The target is a sugar ABC transporter substrate-binding protein from Hyphomicrobiales.

Target sequence: MSSKYLTSLTGLAALLLSGTASFAAATDLDAIKANIEAHQKLPAFVAPGEAFDAKPCMQDKKLMVVPFSSAVEFTGGVATRMTEIAKEIGFRYDHYQTQGQPSQWIQGINQAITQHYNLVDVLMSDPRVLVPQATQADQAGVKIVAAHASGFDTPAPAPFQNVQIDYTRAGELMAQWAVLKTKGKANVLAIVAEDSFSANSLKSGIKSVMDKCEGCKVQYLNVPVTDWATRMQSTVQSALLRDPSINYILPIYDGMAQFVVPAVELTQSADRVKIATFNGSPYVLQLVQQGRVEMDIGESIDWVAHAIIDAEMRMLCGLPPVKDPKVPLYIFDASNAASAGTPPKISTGYGDAYVAGYRKLWGLQ

Starting binder sequence: MLAAYFPGMTRREKMIAVIKLLRPYQKHLRELIKELRETPPGSFEARQLIRIIRIVIRNMQELARELRRLAR

Computed backbone of the complex, before any changes:
Amino acid sequence: MSSKYLTSLTGLAALLLSGTASFAAATDLDAIKANIEAHQKLPAFVAPGEAFDAKPCMQDKKLMVVPFSSAVEFTGGVATRMTEIAKEIGFRYDHYQTQGQPSQWIQGINQAITQHYNLVDVLMSDPRVLVPQATQADQAGVKIVAAHASGFDTPAPAPFQNVQIDYTRAGELMAQWAVLKTKGKANVLAIVAEDSFSANSLKSGIKSVMDKCEGCKVQYLNVPVTDWATRMQSTVQSALLRDPSINYILPIYDGMAQFVVPAVELTQSADRVKIATFNGSPYVLQLVQQGRVEMDIGESIDWVAHAIIDAEMRMLCGLPPVKDPKVPLYIFDASNAASAGTPPKISTGYGDAYVAGYRKLWGLQ
Amino acid sequence: MLAAYFPGMTRREKMIAVIKLLRPYQKHLRELIKELRETPPGSFEARQLIRIIRIVIRNMQELARELRRLAR
């Protein structure tokens, strides 16, 4: 073999390595910036399916929502809005009151079966503890829905029907924010909760972004929801003291911020450590306005309630299932958090294009 | 525990409802144990499955107790 073949192979390998490294680094940050900016534009309504006439199909229907907890502002708010929207359309939707106990979820499902409801919605709870009850509902002809429980990559098990939101995208956006703001040098503490089903999709989204960032690190801190009040603050303080190179905390739910913010402040870490989170609760949007949380990914309680009602009516009316309810995610930061109100209000800052959009979609105009 | 709570049912109706739940619970528990065996030990996902399995077992024990009570 001549020396020219060895020279050619060496040159090709060098070009491939050089081109790959340059392309990956530059393109990732520009694409991330564009994606974040796209999630800061006022959301348009995108119909998740074809228009239909809701009133004739739904007027005889009886539905029940059994939320994770009626006392949690986001979850209880969605359940309340679902019942109000149903009343405006002209069908019965009952809110079974719960305080976060699996036994209450079971009791609600059992009541829906014995009293012959058409559908029971298990809202935001972990459906994996309820498969036997879901089987019994299905056998009794009661549709059983896991709504807002998981991302598209993690459907509830059979026989649950799903109404999902893009939890994986929310995880991606939190991580993309940290990567952009550190110019590809994020050292992330991601706080997850092992007792939550949606945590799987949120963690998956964070991981997918962080794995592609060569200059980044991520460590996962698990604090179950049941332990937040007693252990989150001290656990976060210890993690910050143990690793002074942490520059971002990603609490996968903004309800964690009430414990994470004091942890950052009490360790005197606020200059180096920023917080990006998810849900858009009014309390945390106020922390964004105060500069104590850098970013919160929001979703409108009222838009979510409309999307769930639309998907469930289609299930009962024999229409094609909704694959993606098209509920937007919106990034609040210091520049735009005032659009949610001063102080922030439920479902404010997302515009109202969806209200007219869903009414037209349902034949209510 | 509320796993066997069926308001408005007669004793016989409750017995039938409890019996109908036993097989779905047994099947679900076997499926969860299989999933746990396929999951890396000590992982986030494994800890989730252990938590769920404990809840499912507790509910099965309550159904068994209620069935014995109703059979008297």

All structures and outcomes here are computed by a prediction model, not measured, and real binding may differ.

The first trial puts phenylalanine in place of Tyr25, in the binder's first helix. Predicted affinity for the target worsens greatly. Tyrosine lies against the target's Pro132 and Gln133 and hydrogen-bonds to Gln133, whereas phenylalanine keeps only the Pro132 contact. The binder's N-terminal loop also loses contacts. Since the two side chains differ only by a hydroxyl, that group probably helps anchor the helix.

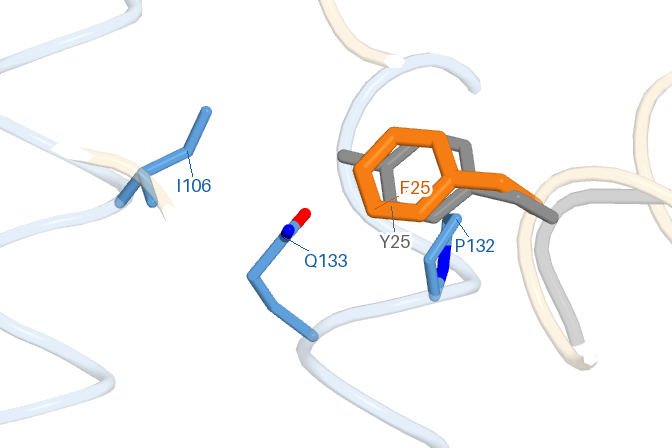
Phenylalanine in place of Tyr25 near the target's Ile106, Pro132 and Gln133, with the old side chain gray, the new one orange and target residues blue. Dashes in these pictures mark polar contacts in a single prediction; the text counts only contacts that most of the models share.

The next trial combines tyrosine in place of Leu2, in the N-terminal loop, with aspartate in place of Gln48, in the second helix. Following these replacements, the target is expected to be bound far worse than by the running best, still the starting design. Tyrosine touches the target's Ser103 just as leucine does. Gln48 hydrogen-bonds to the target's Asn200 and to the backbone of Glu194 and Ser196. Aspartate, shorter and unable to donate hydrogen bonds, gives these up, forming a salt bridge with the target's Arg128 but lying near the like charge of Asp126. Position 48 is the likelier cause, though the trial does not isolate it.

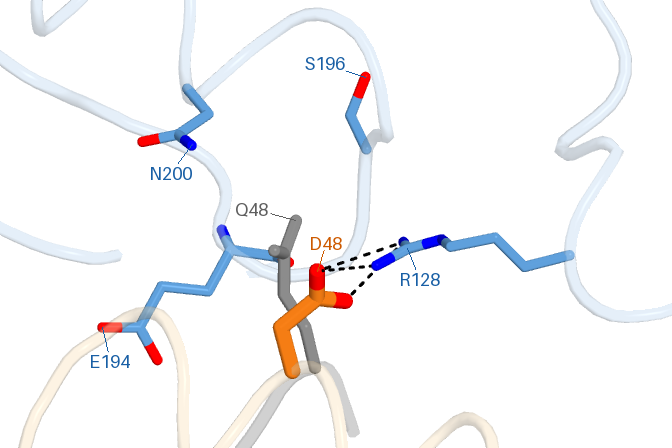
Aspartate in place of Gln48, with the target's Arg128, Glu194, Ser196 and Asn200.

Valine in place of Ile52, in the second helix, seems not to matter for predicted binding. Both side chains rest against the target's Arg128 and Val129, so the smaller branched hydrophobe apparently covers this patch well enough.

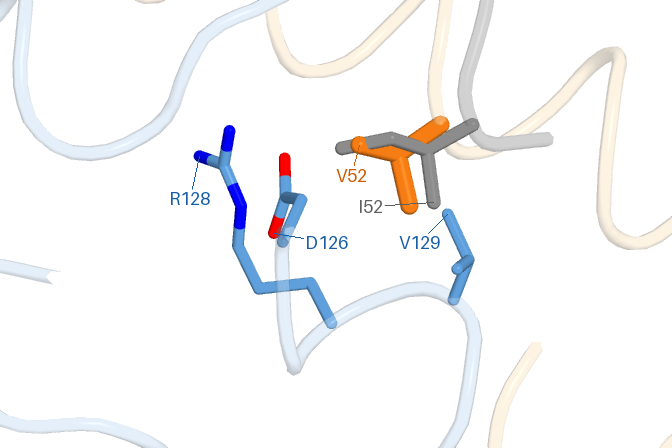
Valine in place of Ile52, with the target's Asp126, Arg128 and Val129.

Arginine in place of Met1, at the tip of the binder's loop, is computed to be binding-neutral. Methionine has no stable contact, and arginine only grazes the target's Ser103, finding no partner for its charge.

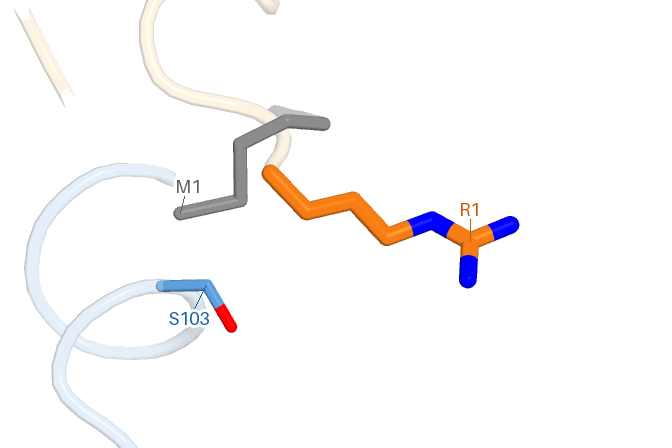
Arginine in place of Met1, with the target's Ser103.

With glutamine in place of Arg47, in the second helix, predicted affinity is maintained. A salt bridge to the target's Glu194 gives way to a hydrogen bond with Asn222. The binder's Arg51 now pairs with Glu194, which may compensate.

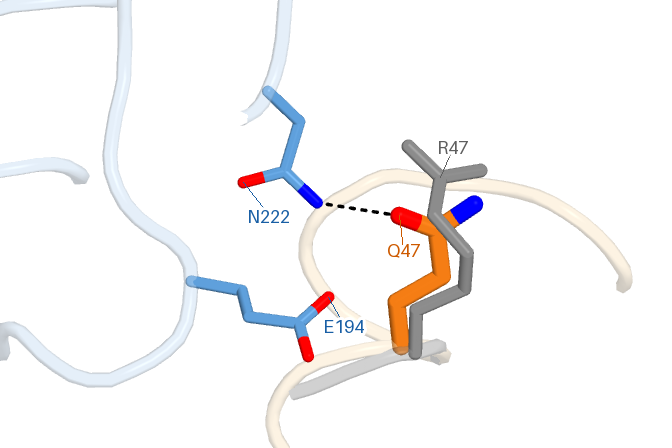
Glutamine in place of Arg47, with the target's Glu194 and Asn222.

Given serine in place of Tyr5, in the binder's loop, the target should be bound about as well as by the running best, according to the model. Serine keeps the contact with the target's Gln107, although a backbone hydrogen bond to Asn110 disappears. Neither that bond nor the aromatic ring appears essential.

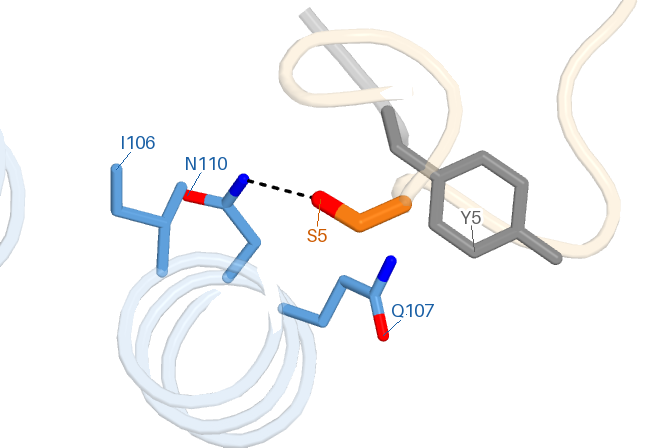
Serine in place of Tyr5, with the target's Ile106, Gln107 and Asn110.

Methionine in place of Leu2 seems to make no difference to modelled binding. These similarly sized hydrophobes both touch the target's Ser103. Nothing so far is carried forward.

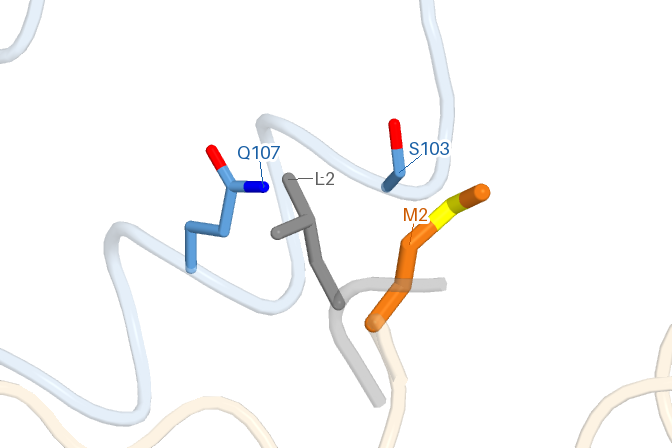
Methionine in place of Leu2, with the target's Ser103 and Gln107.

Glutamate in place of Leu21, in the first helix, is a predicted gain for binding. Leucine touches the target's Pro132 and Gln136, while glutamate keeps only Gln136. The binder's loop also resettles: Leu2 moves from the target's Ser103 to Ile106 and makes a backbone hydrogen bond to Asn110, Ala4 meets Asn110, and Tyr5 loses its contacts. The glutamate's own contacts do not explain the gain, which may come from this rearrangement. The design with Glu21 becomes the running best.

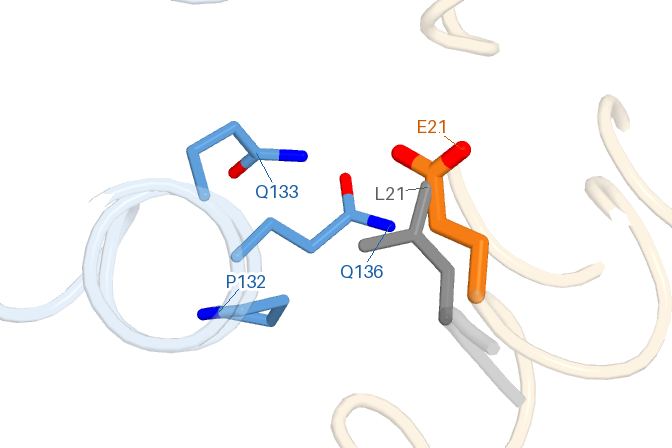
Glutamate in place of Leu21, with the target's Pro132, Gln133 and Gln136.

Next come leucine in place of Ile55 and histidine in place of Asn59, both in the second helix. Predicted affinity worsens. Leucine retains isoleucine's contact with the target's Val129 and adds Pro102, and histidine presses against Ile106, which asparagine only brushes. However, the binder's Leu2 loses Ile106, and contacts from the first helix to the target's Thr135 and Gln136 disappear. Histidine may crowd out the loop, but the two replacements cannot be separated, and neither is kept.

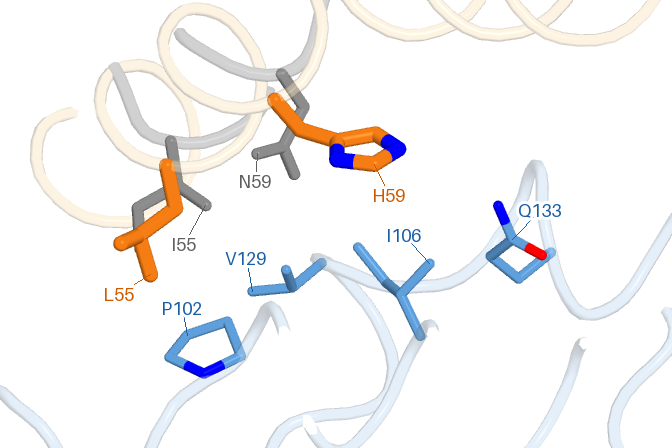
Leucine in place of Ile55 and histidine in place of Asn59, with the target's Pro102, Ile106, Val129 and Gln133.

With threonine in place of Glu21, the target is expected to be bound as well as by the running best. Threonine preserves the contact with the target's Gln136 and adds a hydrogen bond to it, suggesting that a negative charge is unnecessary here. Glu21 stays.

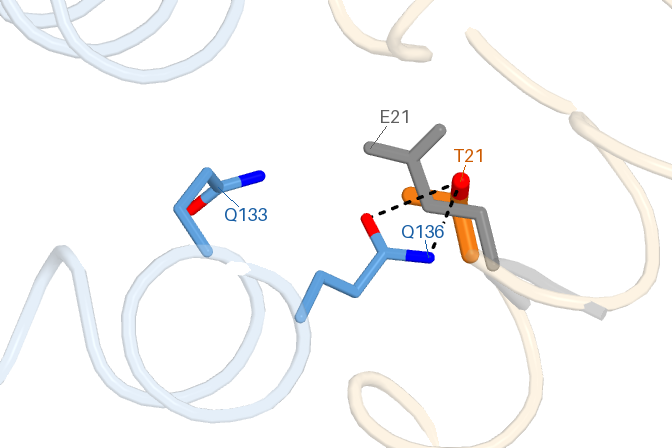
Threonine in place of Glu21, with the target's Gln133 and Gln136.

Proline in place of Ala4, in the loop, together with leucine in place of Pro24, in the first helix, seems to help predicted binding. Position 4 keeps the target's Asn110 and now reaches Gln136. Position 24 keeps Pro132 and Thr135 and likewise adds Gln136. Nearby, the binder's Lys20 gains hydrogen bonds to the target's Gln136 and Gln139, and Glu21 gains one to Gln133. Proline may stiffen the loop, while leucine may favor a regular helix and cover more surface, but the credit belongs to the pair. Both join Glu21 in the running best.

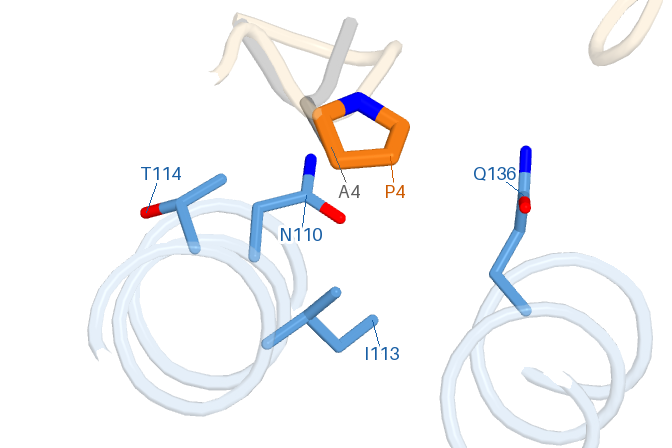
Proline in place of Ala4, with the target's Asn110, Ile113, Thr114 and Gln136.

Glutamine in place of Glu45, in the second helix, is binding-neutral in the prediction. Either residue only skims the target's Asn200, so the charge probably has little role at the interface.

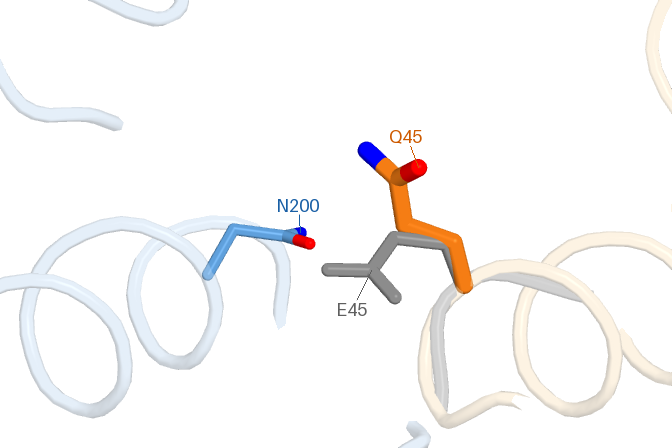
Glutamine in place of Glu45, with the target's Asn200.

For asparagine in place of Leu2, computed affinity is maintained. Leucine's packing against the target's Ile106 and its backbone hydrogen bond to Asn110 fade to light contacts with those residues and Gln133. As with the earlier methionine, the position appears forgiving.

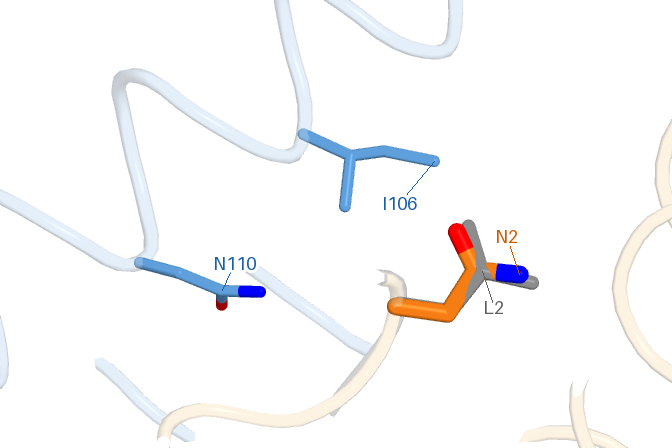
Asparagine in place of Leu2, with the target's Ile106 and Asn110.

After glycine is put in place of Arg51, in the second helix, the target is predicted to be bound as well as by the running best. Arginine lies against the target's Asp195 and Pro224, whereas glycine makes no lasting contact. The binder's Gln48 also loses a hydrogen bond to the target's Arg128. These interactions appear dispensable, perhaps because exposed polar groups are served nearly as well by water.

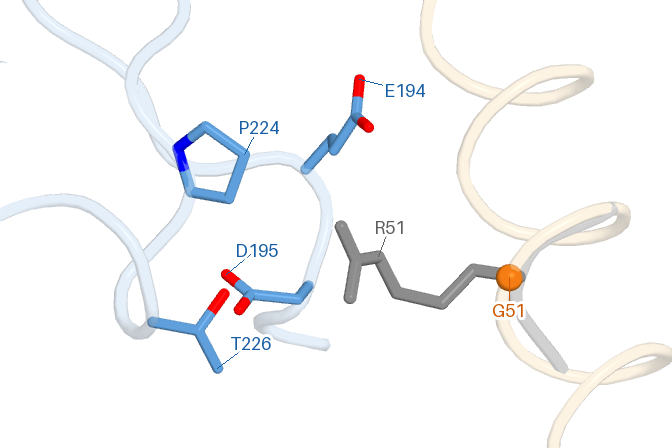
Glycine in place of Arg51, with the target's Glu194, Asp195, Pro224 and Thr226.

Aspartate in place of Asn59 seems not to affect predicted binding. The two are alike in shape and make only glancing contact with the target's Ile106, so the new charge probably stays in solvent.

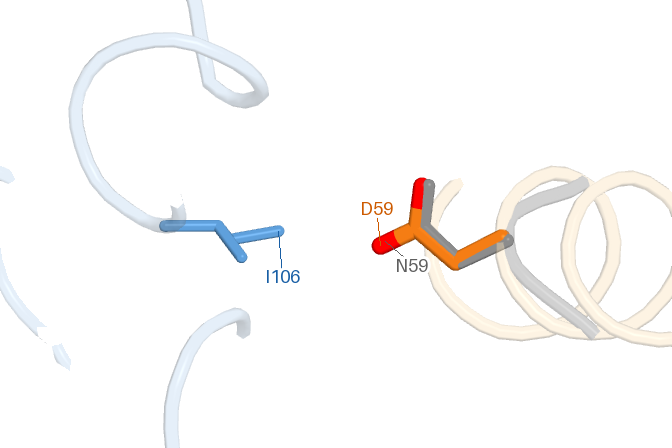
Aspartate in place of Asn59, with the target's Ile106.

Isoleucine in place of Glu21 is expected to be binding-neutral. Hydrogen bonds to the target's Gln133 and Gln136 are exchanged for packing against Pro132 and Gln136, and the binder's Lys20 loses its bonds to Gln136 and Gln139. Packing may offset these losses, so the earlier gain over leucine cannot simply be read as a need for polarity.

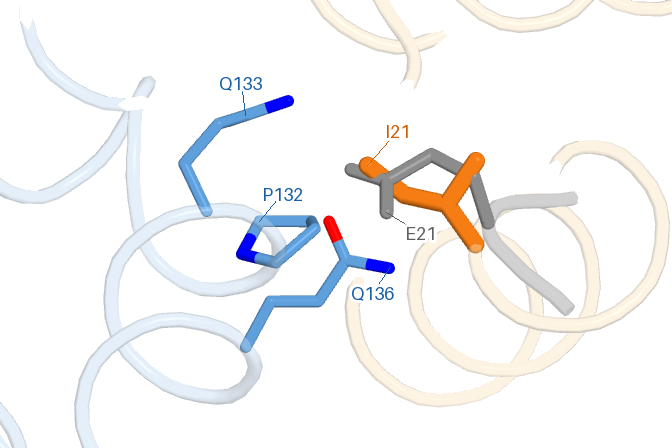
Isoleucine in place of Glu21, with the target's Pro132, Gln133 and Gln136.

The best design overall carries proline in place of Ala4, glutamate in place of Leu21 and leucine in place of Pro24. It is predicted to bind far better than the starting design, with a confidently modelled interface.

Final binder sequence: MLAPYFPGMTRREKMIAVIKELRLYQKHLRELIKELRETPPGSFEARQLIRIIRIVIRNMQELARELRRLAR

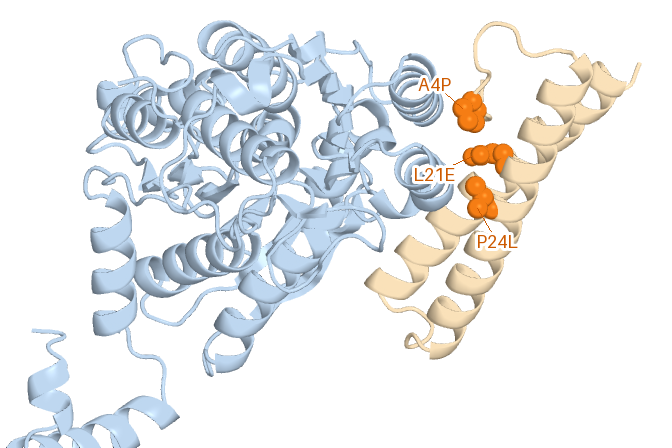
The final complex, with the target pale blue, the binder pale orange and the side chains that differ from the start as orange spheres.

The predictions favor a first helix fitted closely to the target's surface from Pro132 to Gln136. The clearest requirement is the binder's Tyr25, with its hydroxyl reaching the target's Gln133. Leu24 and loop residue Pro4 are favored as a pair, both meeting the target's Gln136, while position 21 accepts glutamate, threonine or isoleucine.

On the second helix, the predictions favor keeping the neutral amide of Gln48, which bonds to the target's Asn200 and nearby backbone, and a branched hydrophobe at position 52, against the target's Val129. The binder's Phe6, His28 and Phe44 also make substantial contacts, but their importance is untested. Binder positions 1, 2, 5, 45, 47, 51 and 59 tolerate the single replacements tried.

The changes to avoid, on these predictions, are removing the hydroxyl at position 25, combining aspartate at 48 with tyrosine at 2, and combining leucine at 55 with histidine at 59.